Design review of a minibinder against a Peptidase M15C domain-containing protein

The starting design was a helical minibinder of 80 residues, modelled against a Peptidase M15C domain-containing protein. Every structure and binding outcome described here was computed, and none was measured.

Target sequence: MINSRKIDDLLPVVQDKARKFLELCHENDIDILITSTYRDAESQNALYAQGRTQPGKIVTNAKAGESWHNHRCAFDVVPIVNGKACWDTKNPVWQTIGSLGKEAGLEWAGDWKRFKEFPHFQYTGGKTLAQLRNGERVA

Starting design: QEKLSPKETAKKVSALLAEGEKKGKMIKAYDAAAELVEEQGYSAELAKEIRKEIEKLKKGMPKDVQKTLDAFMKSVLNNQ

Structure prediction before any mutation:
């Protein structure tokens, strides 16, 4: 059971983009705390069970294979400004890091029309989750 | 270096995160705390003790700190 926070556990193409993203943010005086990268199927199902068949708050609606994290294609962050984590999505820093992520070649889930996820960045290579679950690869 | 009990591990995790918040060094503290959990080996008992210590640490903290601590718990849940 794996629930990683390490860039090294992303696909190589995603690692390159994540590192560029961190560099761009740092150049803008924003440090990035990476809180999640790869999650395996067992780990994803354990998170899904929380607040359903297990105690706690609901933290995800994705089952195994239904998260880009399961395919080494996504990571979650929080920006650190002046030594403090900023979770307030109304703070302009979120639009700044969203734009920097896109400059690095990532998709920012803060742009999603439904179920926005401001901490979430990903690279899909034009694939769907269904394609990946059926054995296709991003790279 | 020595294997710690789940309770000892959880208390050290809490202390690292508390000091990181106090000193504005949360990235390093978060990573060091996560590495300690990895070094000691994940277990259901360790997860329970970490949750207990983190819930105590959250009391009286600003909302942004509480959310960071929640993210930490999510990131170390069920690792092996």
């Amino acid at each position: 059971m794996i629930n990683s926070r390490k860039i090294d556990d992303l696909l190589p193409v995603v690692q390159d983009k994540a590192r560029k993203f961190l560099e761009l943010c740092h150049e803008n005086d924003i440090d990035i705390l990476i809180t999640s990268t790869y999650r395996d199927a067992e780990s994803q199902n354990a998170l899904y069970a929380q607040g359903r068949t297990q105690p706690g708050k609901i933290v995800t609606n994705a089952k195994a294979g239904e998260s880009w994290h399961n395919h080494r294609c996504a990571f979650d962050v929080v920006p650190i400004v002046n030594g403090k984590a900023c979770w307030d999505t109304k703070n302009p820093v979120w639009q700044t890091i969203g734009s920097l992520g896109k400059e690095a070649g990532l998709e920012w889930a803060g742009d999603w029309k439904r179920f926005k996820e401001f901490p979430h960045f990903q690279y899909t290579g034009g694939k769907t989750l269904a394609q990946l679950r059926n054995g296709e690869r991003v790279a | 270096q020595e294997k710690l009990s789940p309770k000892e591990t959880a208390k050290k995790v809490s202390a690292l995160l508390a000091e990181g918040e106090k000193k504005g060094k949360m990235i390093k503290a978060y990573d060091a705390a996560a590495e300690l959990v990895e070094e000691q080996g994940y277990s259901a008992e360790l997860a329970k003790e970490i949750r207990k210590e983190i819930e105590k640490l959250k009391k009286g903290m600003p909302k942004d700190v509480q959310k960071t601590l929640d993210a930490f718990m999510k990131s170390v849940l069920n690792n092996q």

The binder sat on the target mainly through its second and fourth helices. On helix 2, I27 and Y30 lay against a strand surface formed by the target's D31, L33 and I80, while D31, A34 and E38 gathered around the target's R5. On helix 4, D64, K67, T68 and A71 surrounded the target's W87, and K74 reached the target's L47. At the edges, the binder's E21 formed a salt bridge with the target's K84, and its N79 hydrogen-bonded to the backbone of the target's N3.

Step 1. K22E reversed the charge of a helix 1 residue that had no lasting contact with the target. The result was a large predicted loss, and the starting design was kept. The variant could not be placed on the target with confidence, and the contacts offered no explanation.

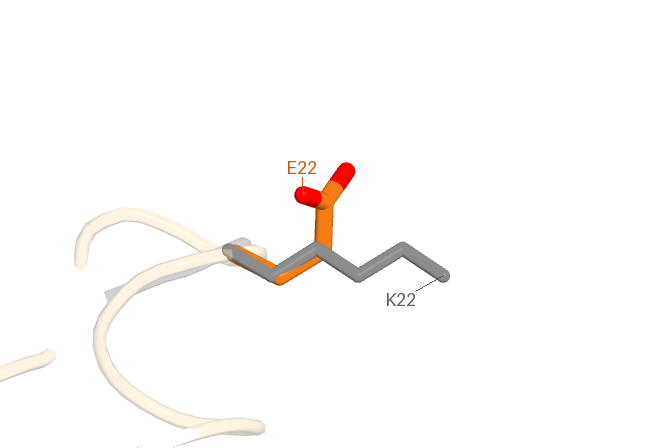
K22E with the variant overlaid on the earlier pose, the old side chain gray and the new one orange; target residues, blue in these close-ups, are too distant to appear. In every panel, a dashed line is a polar contact in that particular model; the text follows the consensus of the predictions, so the two can differ.

Step 2. K74L replaced the helix 4 lysine that rested against the target's L47. Predicted binding was stronger, and this became the best design so far. The backbone of L74 hydrogen-bonded to the target's N3. Since any residue has that backbone, the leucine probably acted indirectly, perhaps by letting the helix settle beside a nonpolar patch without bringing a charge along.

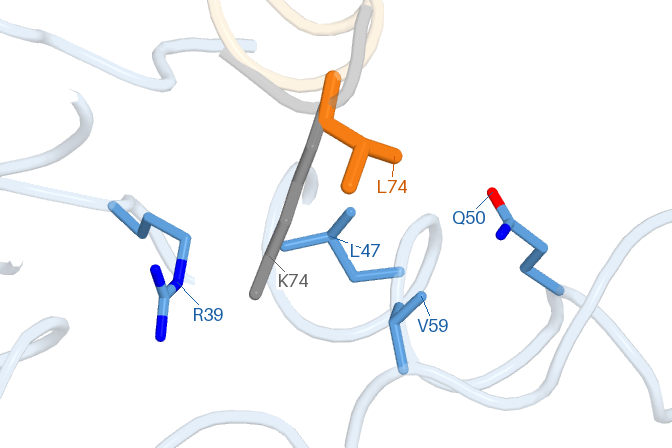
K74L with the target's R39, L47, Q50 and V59.

Step 3. I27M changed the helix 2 residue that lay across the target's D31, L33 and I80. The variant ranked far lower and was dropped. Methionine kept only the contact with I80. The binder's M26 gained a backbone hydrogen bond with the target's G83, but A34 came away from the target's R5. A compact, branched side chain probably filled this strand surface better than a long, flexible one.

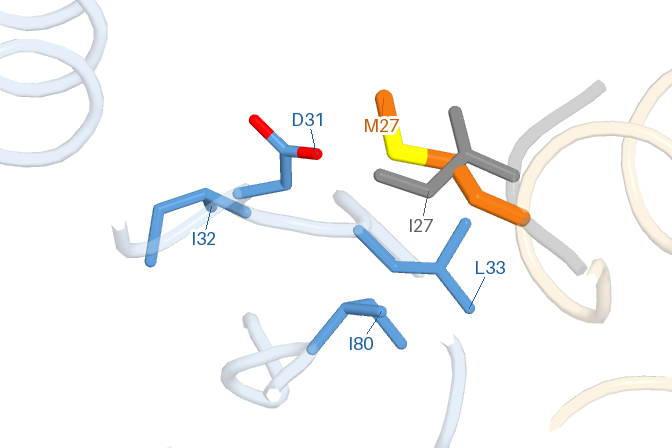
I27M with the target's D31, I32, L33 and I80.

Step 4. N79L altered the binder's tail, where asparagine touched the target's N3 and hydrogen-bonded to its backbone. The variant was predicted to bind worse and was set aside. Leucine lay against the target's M1, N3 and S43, and the binder's Y30 reached the target's T35, but both N79's and L74's hydrogen bonds to N3 were gone. A wholly nonpolar side chain may have been a poor match for this largely polar edge.

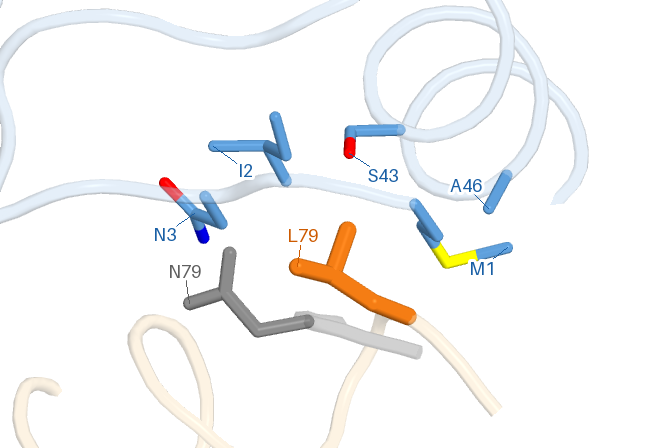
N79L with the target's M1, I2, N3, S43 and A46, the old binder overlaid on the new pose.

Step 5. A71H put a ring in place of the helix 4 alanine that sat against the target's T35 and W87. The mutation was expected to hurt and was not kept. Histidine touched only W87, and the binder's L74 lost its hydrogen bond to the target's N3. The extra bulk likely disturbed the close approach of the helix.

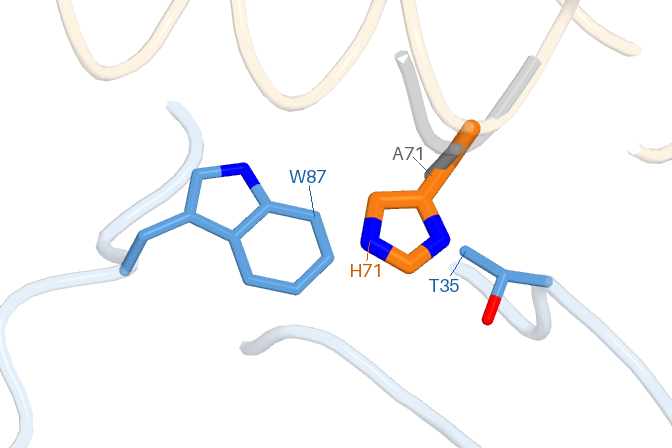
A71H with the target's T35 and W87.

Step 6. Y30M exchanged the helix 2 tyrosine that leaned on the target's L33. Predicted binding was much weaker, so the tyrosine stayed. No reliable pose emerged from which to read new contacts. The broad, rigid ring may have supplied a packing surface that a flexible chain could not.

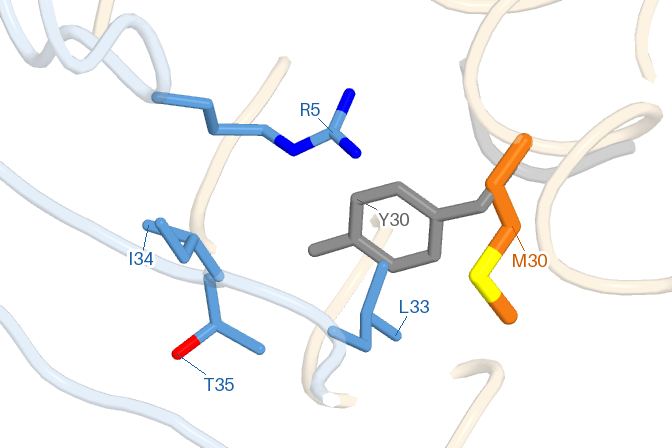
Y30M with the target's R5, L33, I34 and T35.

Step 7. E21N and N79Q were made together. The binder's E21 had been grazing the target's K84, and N79 still held the target's N3. The pair ranked far lower and was discarded. N21 had no stable contact, and Q79 lay against the target's M1 instead of N3. Removing a negative charge near K84 was a plausible cause, but the two effects could not be separated.

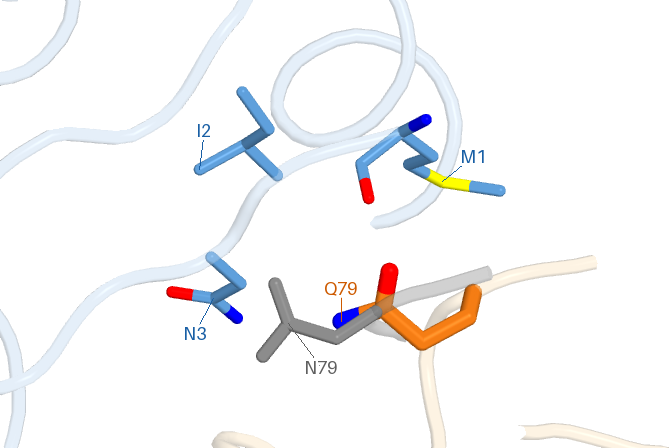
N79Q with the target's M1, I2 and N3, the old binder overlaid on the new pose.

Step 8. K22E was tried again, now on the design carrying L74, where K22 still made no regular contact with the target. This time it brought a predicted gain and joined the best design so far. E22 itself stayed clear of the target. The binder's L74 and N78 picked up the target's L47, while A71 left the target's T35 and L74 lost its bond to the target's N3. The opposite results of steps 1 and 8 suggested either a dependence on the rest of the binder or variability in the predictions.

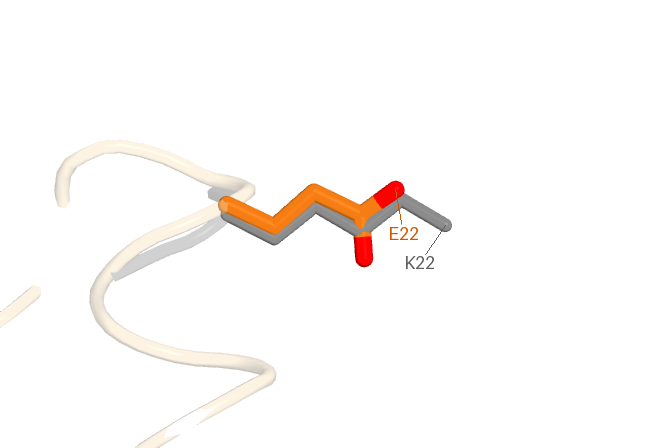
K22E, with no target residue near enough to be shown.

Step 9. E21M and K67Q changed, respectively, the glutamate that paired with the target's K84 and the helix 4 lysine that lay along the target's W87. The combination was predicted to bind far worse, and neither mutation was retained. Q67 still touched W87, but M21 had no lasting partner, and the binder's N78 lost its hold on the target's N3 and L47. As in step 7, a large predicted loss accompanied the removal of E21, though again alongside a second mutation.

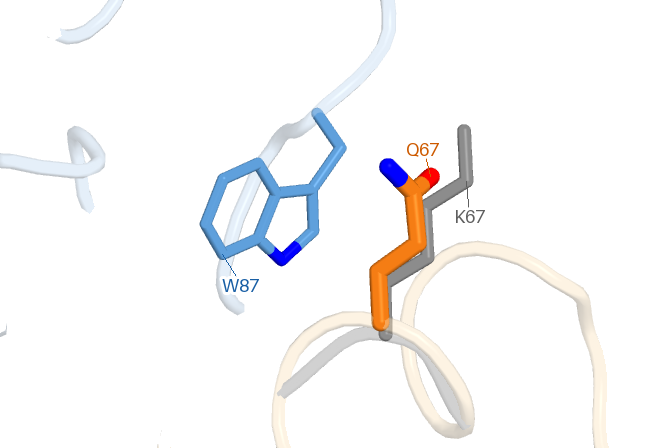
K67Q with the target's W87.

Step 10. G41E, at a binder loop position away from the target, was combined with K67Q, at the lysine beside the target's W87. This pair ranked higher, and both mutations were carried forward. E41 found no partner, Q67 kept the contact with W87, and the binder's N78 moved from the target's N3 to M1. Neither mutation could be credited alone. Glutamine was evidently acceptable at 67 here, which made E21M the likelier source of the loss in step 9.

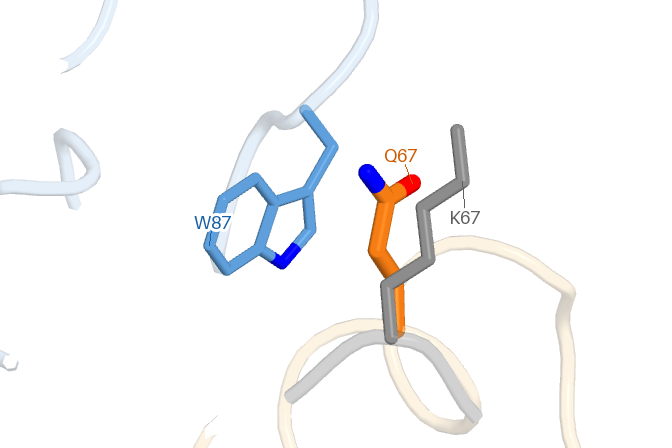
K67Q with the target's W87.

Step 11. L77V shortened a residue near the end of helix 4 that only brushed the target's M1. It produced a large predicted loss and was dropped. Valine no longer touched the target consistently. The binder's S75 gained a hydrogen bond to the backbone of the target's T35, but Y30, N78 and Q80 lost contacts with the target's R5, S43 and M1, respectively. Valine is less comfortable in helices than leucine and may have unsettled the helix end and tail.

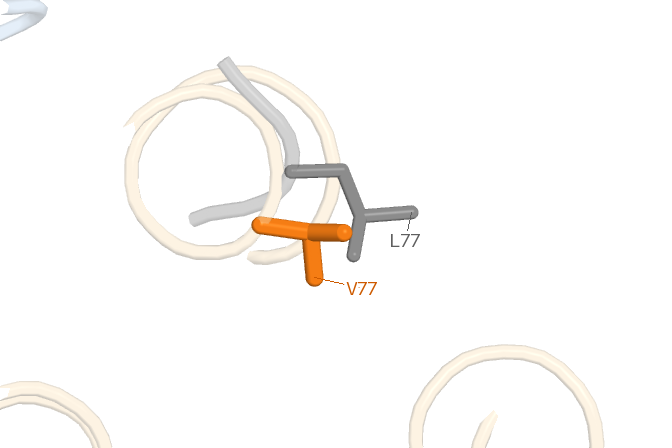
L77V, with no target residue within drawing range.

Step 12. L46E introduced a charge on helix 3, at a position that did not engage the target. The mutation was expected to help, giving a new best design so far. E46 also stayed out of the interface. The binder's E21 now lay against the target's K84 and hydrogen-bonded to the backbone of A85, and its K25 made a backbone hydrogen bond with the target's G83. Meanwhile, I27 left the target's I32 and L33, and Y30 left the target's R5. The benefit was presumably indirect, perhaps a small shift toward the target loop carrying K84.

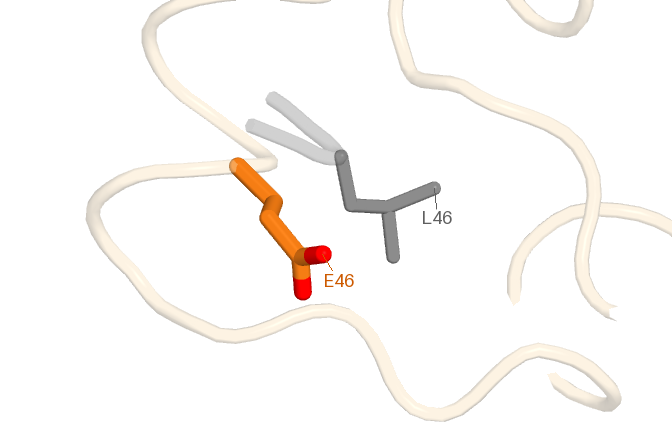
L46E, with no target residue close enough to appear.

Step 13. E38L removed the helix 2 glutamate that formed a salt bridge with the target's R5, while R51M replaced a helix 3 arginine that just reached the target's Q50. Predicted binding was weaker, and both were left behind. Neither new side chain held a contact. The binder's Y30 and N79 gained contacts with the target's R5 and M1, but A34 left R5, and E21 and D64 each lost a hydrogen bond. The missing salt bridge was the most obvious candidate, although R51M may have contributed.

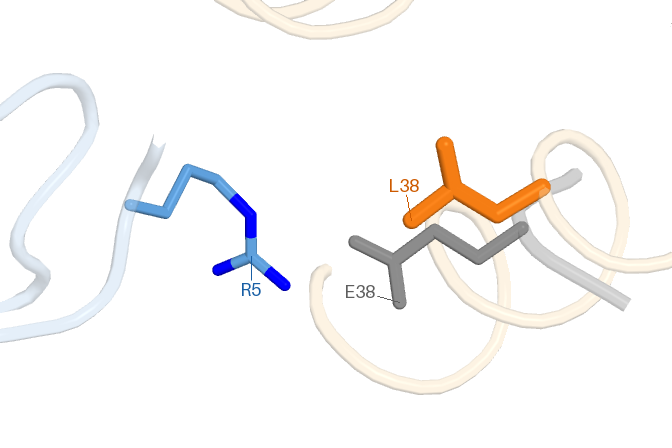
E38L with the target's R5.

Step 14. E22T changed the helix 1 glutamate, which by then lightly touched the target's K84. The variant ranked about the same, so E22 remained. Threonine made a similarly faint contact, suggesting that a negative charge was not required here.

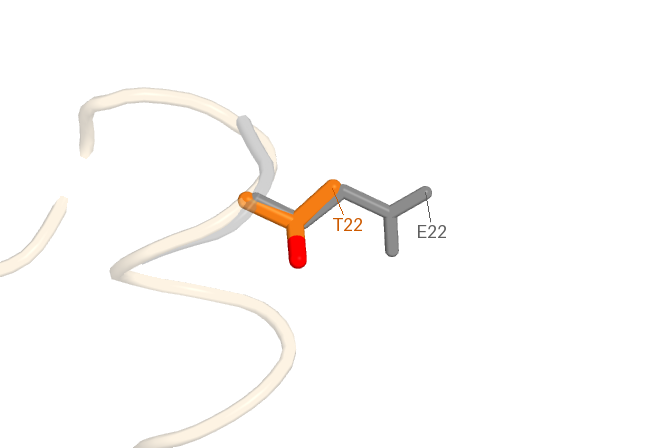
E22T, with no target residue near enough to be drawn.

Step 15. N79H returned to the tail asparagine that touched and hydrogen-bonded to the target's N3. Predicted binding was essentially unchanged, and the asparagine was kept. Histidine lay against the target's M1, while the binder's Q80 lost its backbone bond to M1 and I27 left the target's D31. The side-chain bond to N3 therefore appeared dispensable, at least when the replacement was polar.

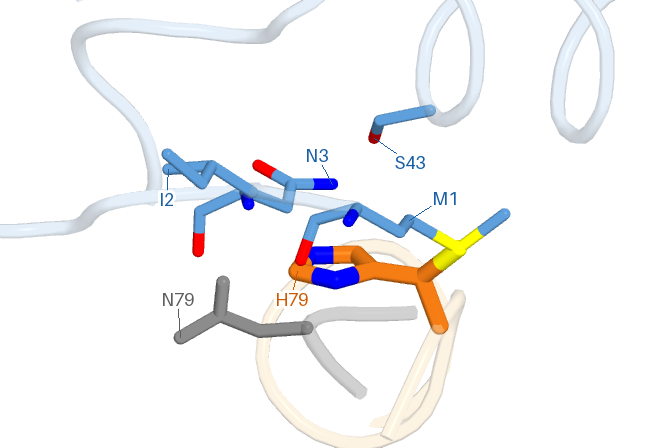
N79H with the target's M1, I2, N3 and S43, the old binder overlaid on the new pose.

Step 16. A71M lengthened the alanine that sat against the target's T35 and W87. The variant ranked lower and was not adopted. Methionine kept both contacts, but the binder's D64 and E21 lost hydrogen bonds to the backbone of the target's W87 and A85, respectively. Together with A71H, this pointed to limited room, whether the larger side chain was polar or nonpolar.

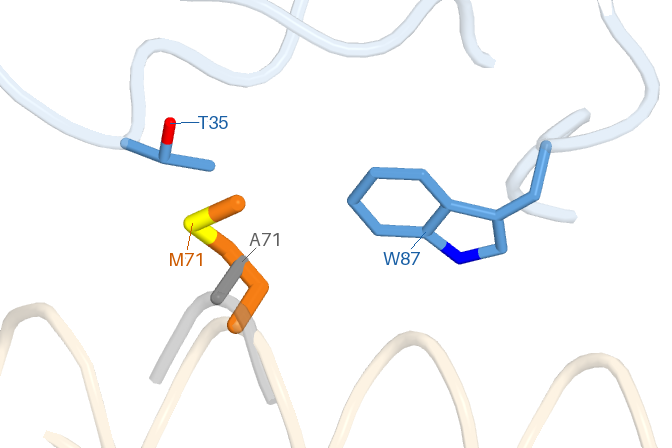
A71M with the target's T35 and W87.

Step 17. Y30R placed a positive charge where tyrosine rested on the target's L33. It gave a predicted loss and was discarded. Arginine still touched L33 and hydrogen-bonded to the backbone of the target's I34, but it sat close to the like-charged R5. The binder's V76 reached R5, while its D31 and A34 lost their contacts there. Repulsion probably added to the cost of losing the ring.

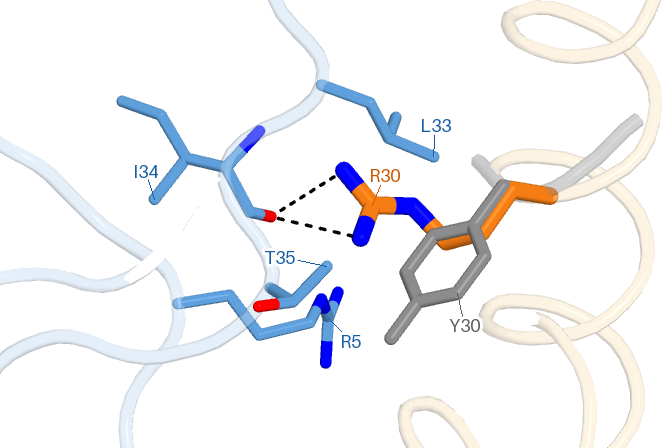
Y30R with the target's R5, L33, I34 and T35.

Step 18. D64E extended the helix 4 aspartate that lay against the target's W87 and shared two hydrogen bonds with it. There was no appreciable change in predicted binding, and D64 stayed. Glutamate only skimmed the target's A85 and W87, so those bonds seemed less important than their appearance suggested.

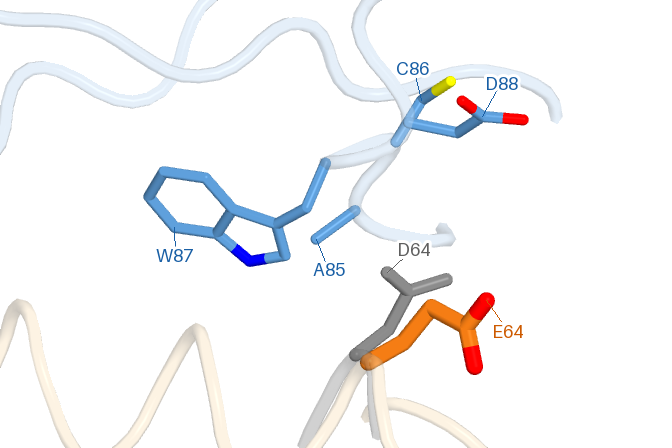
D64E with the target's A85, C86, W87 and D88.

The best design overall came from step 12 and carried K22E, G41E, K67Q, L46E and K74L. It ranked far higher than the start, and its interface was predicted with confidence.

Final design: QEKLSPKETAKKVSALLAEGEEKGKMIKAYDAAAELVEEQEYSAEEAKEIRKEIEKLKKGMPKDVQQTLDAFMLSVLNNQ

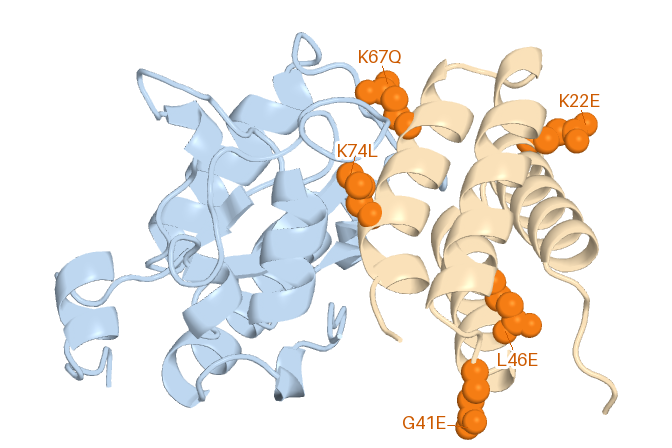
The final complex, with the target pale blue, the binder pale orange and the side chains that differ from the start shown as orange spheres.

Against this target, the predictions favored a binder anchored by helices 2 and 4. On helix 2, they preferred branched I27 beside the target's I80 and aromatic Y30 on the target's L33, with acidic D31 and E38 pairing with the target's R5. On helix 4, they favored small A71 against the target's T35 and W87, leucine at 74 against the target's L47 and V59, and leucine over valine at 77. Around the target's W87, binder position 64 accepted either acid and 67 accepted lysine or glutamine, while T68 supplied a hydrogen bond that went untested.

At the edges, the predictions favored a polar residue at binder position 79 and glutamate at 21 near the target's K84, although the evidence for E21, like that for E38, came only from paired mutations. The glutamates introduced at binder positions 22, 41 and 46 made little or no contact and gave no clear rule. The predictions argued against methionine at 27 or 30, bulk at 71, a positive charge next to the target's R5, and stripping the acids that faced the target's R5 and K84.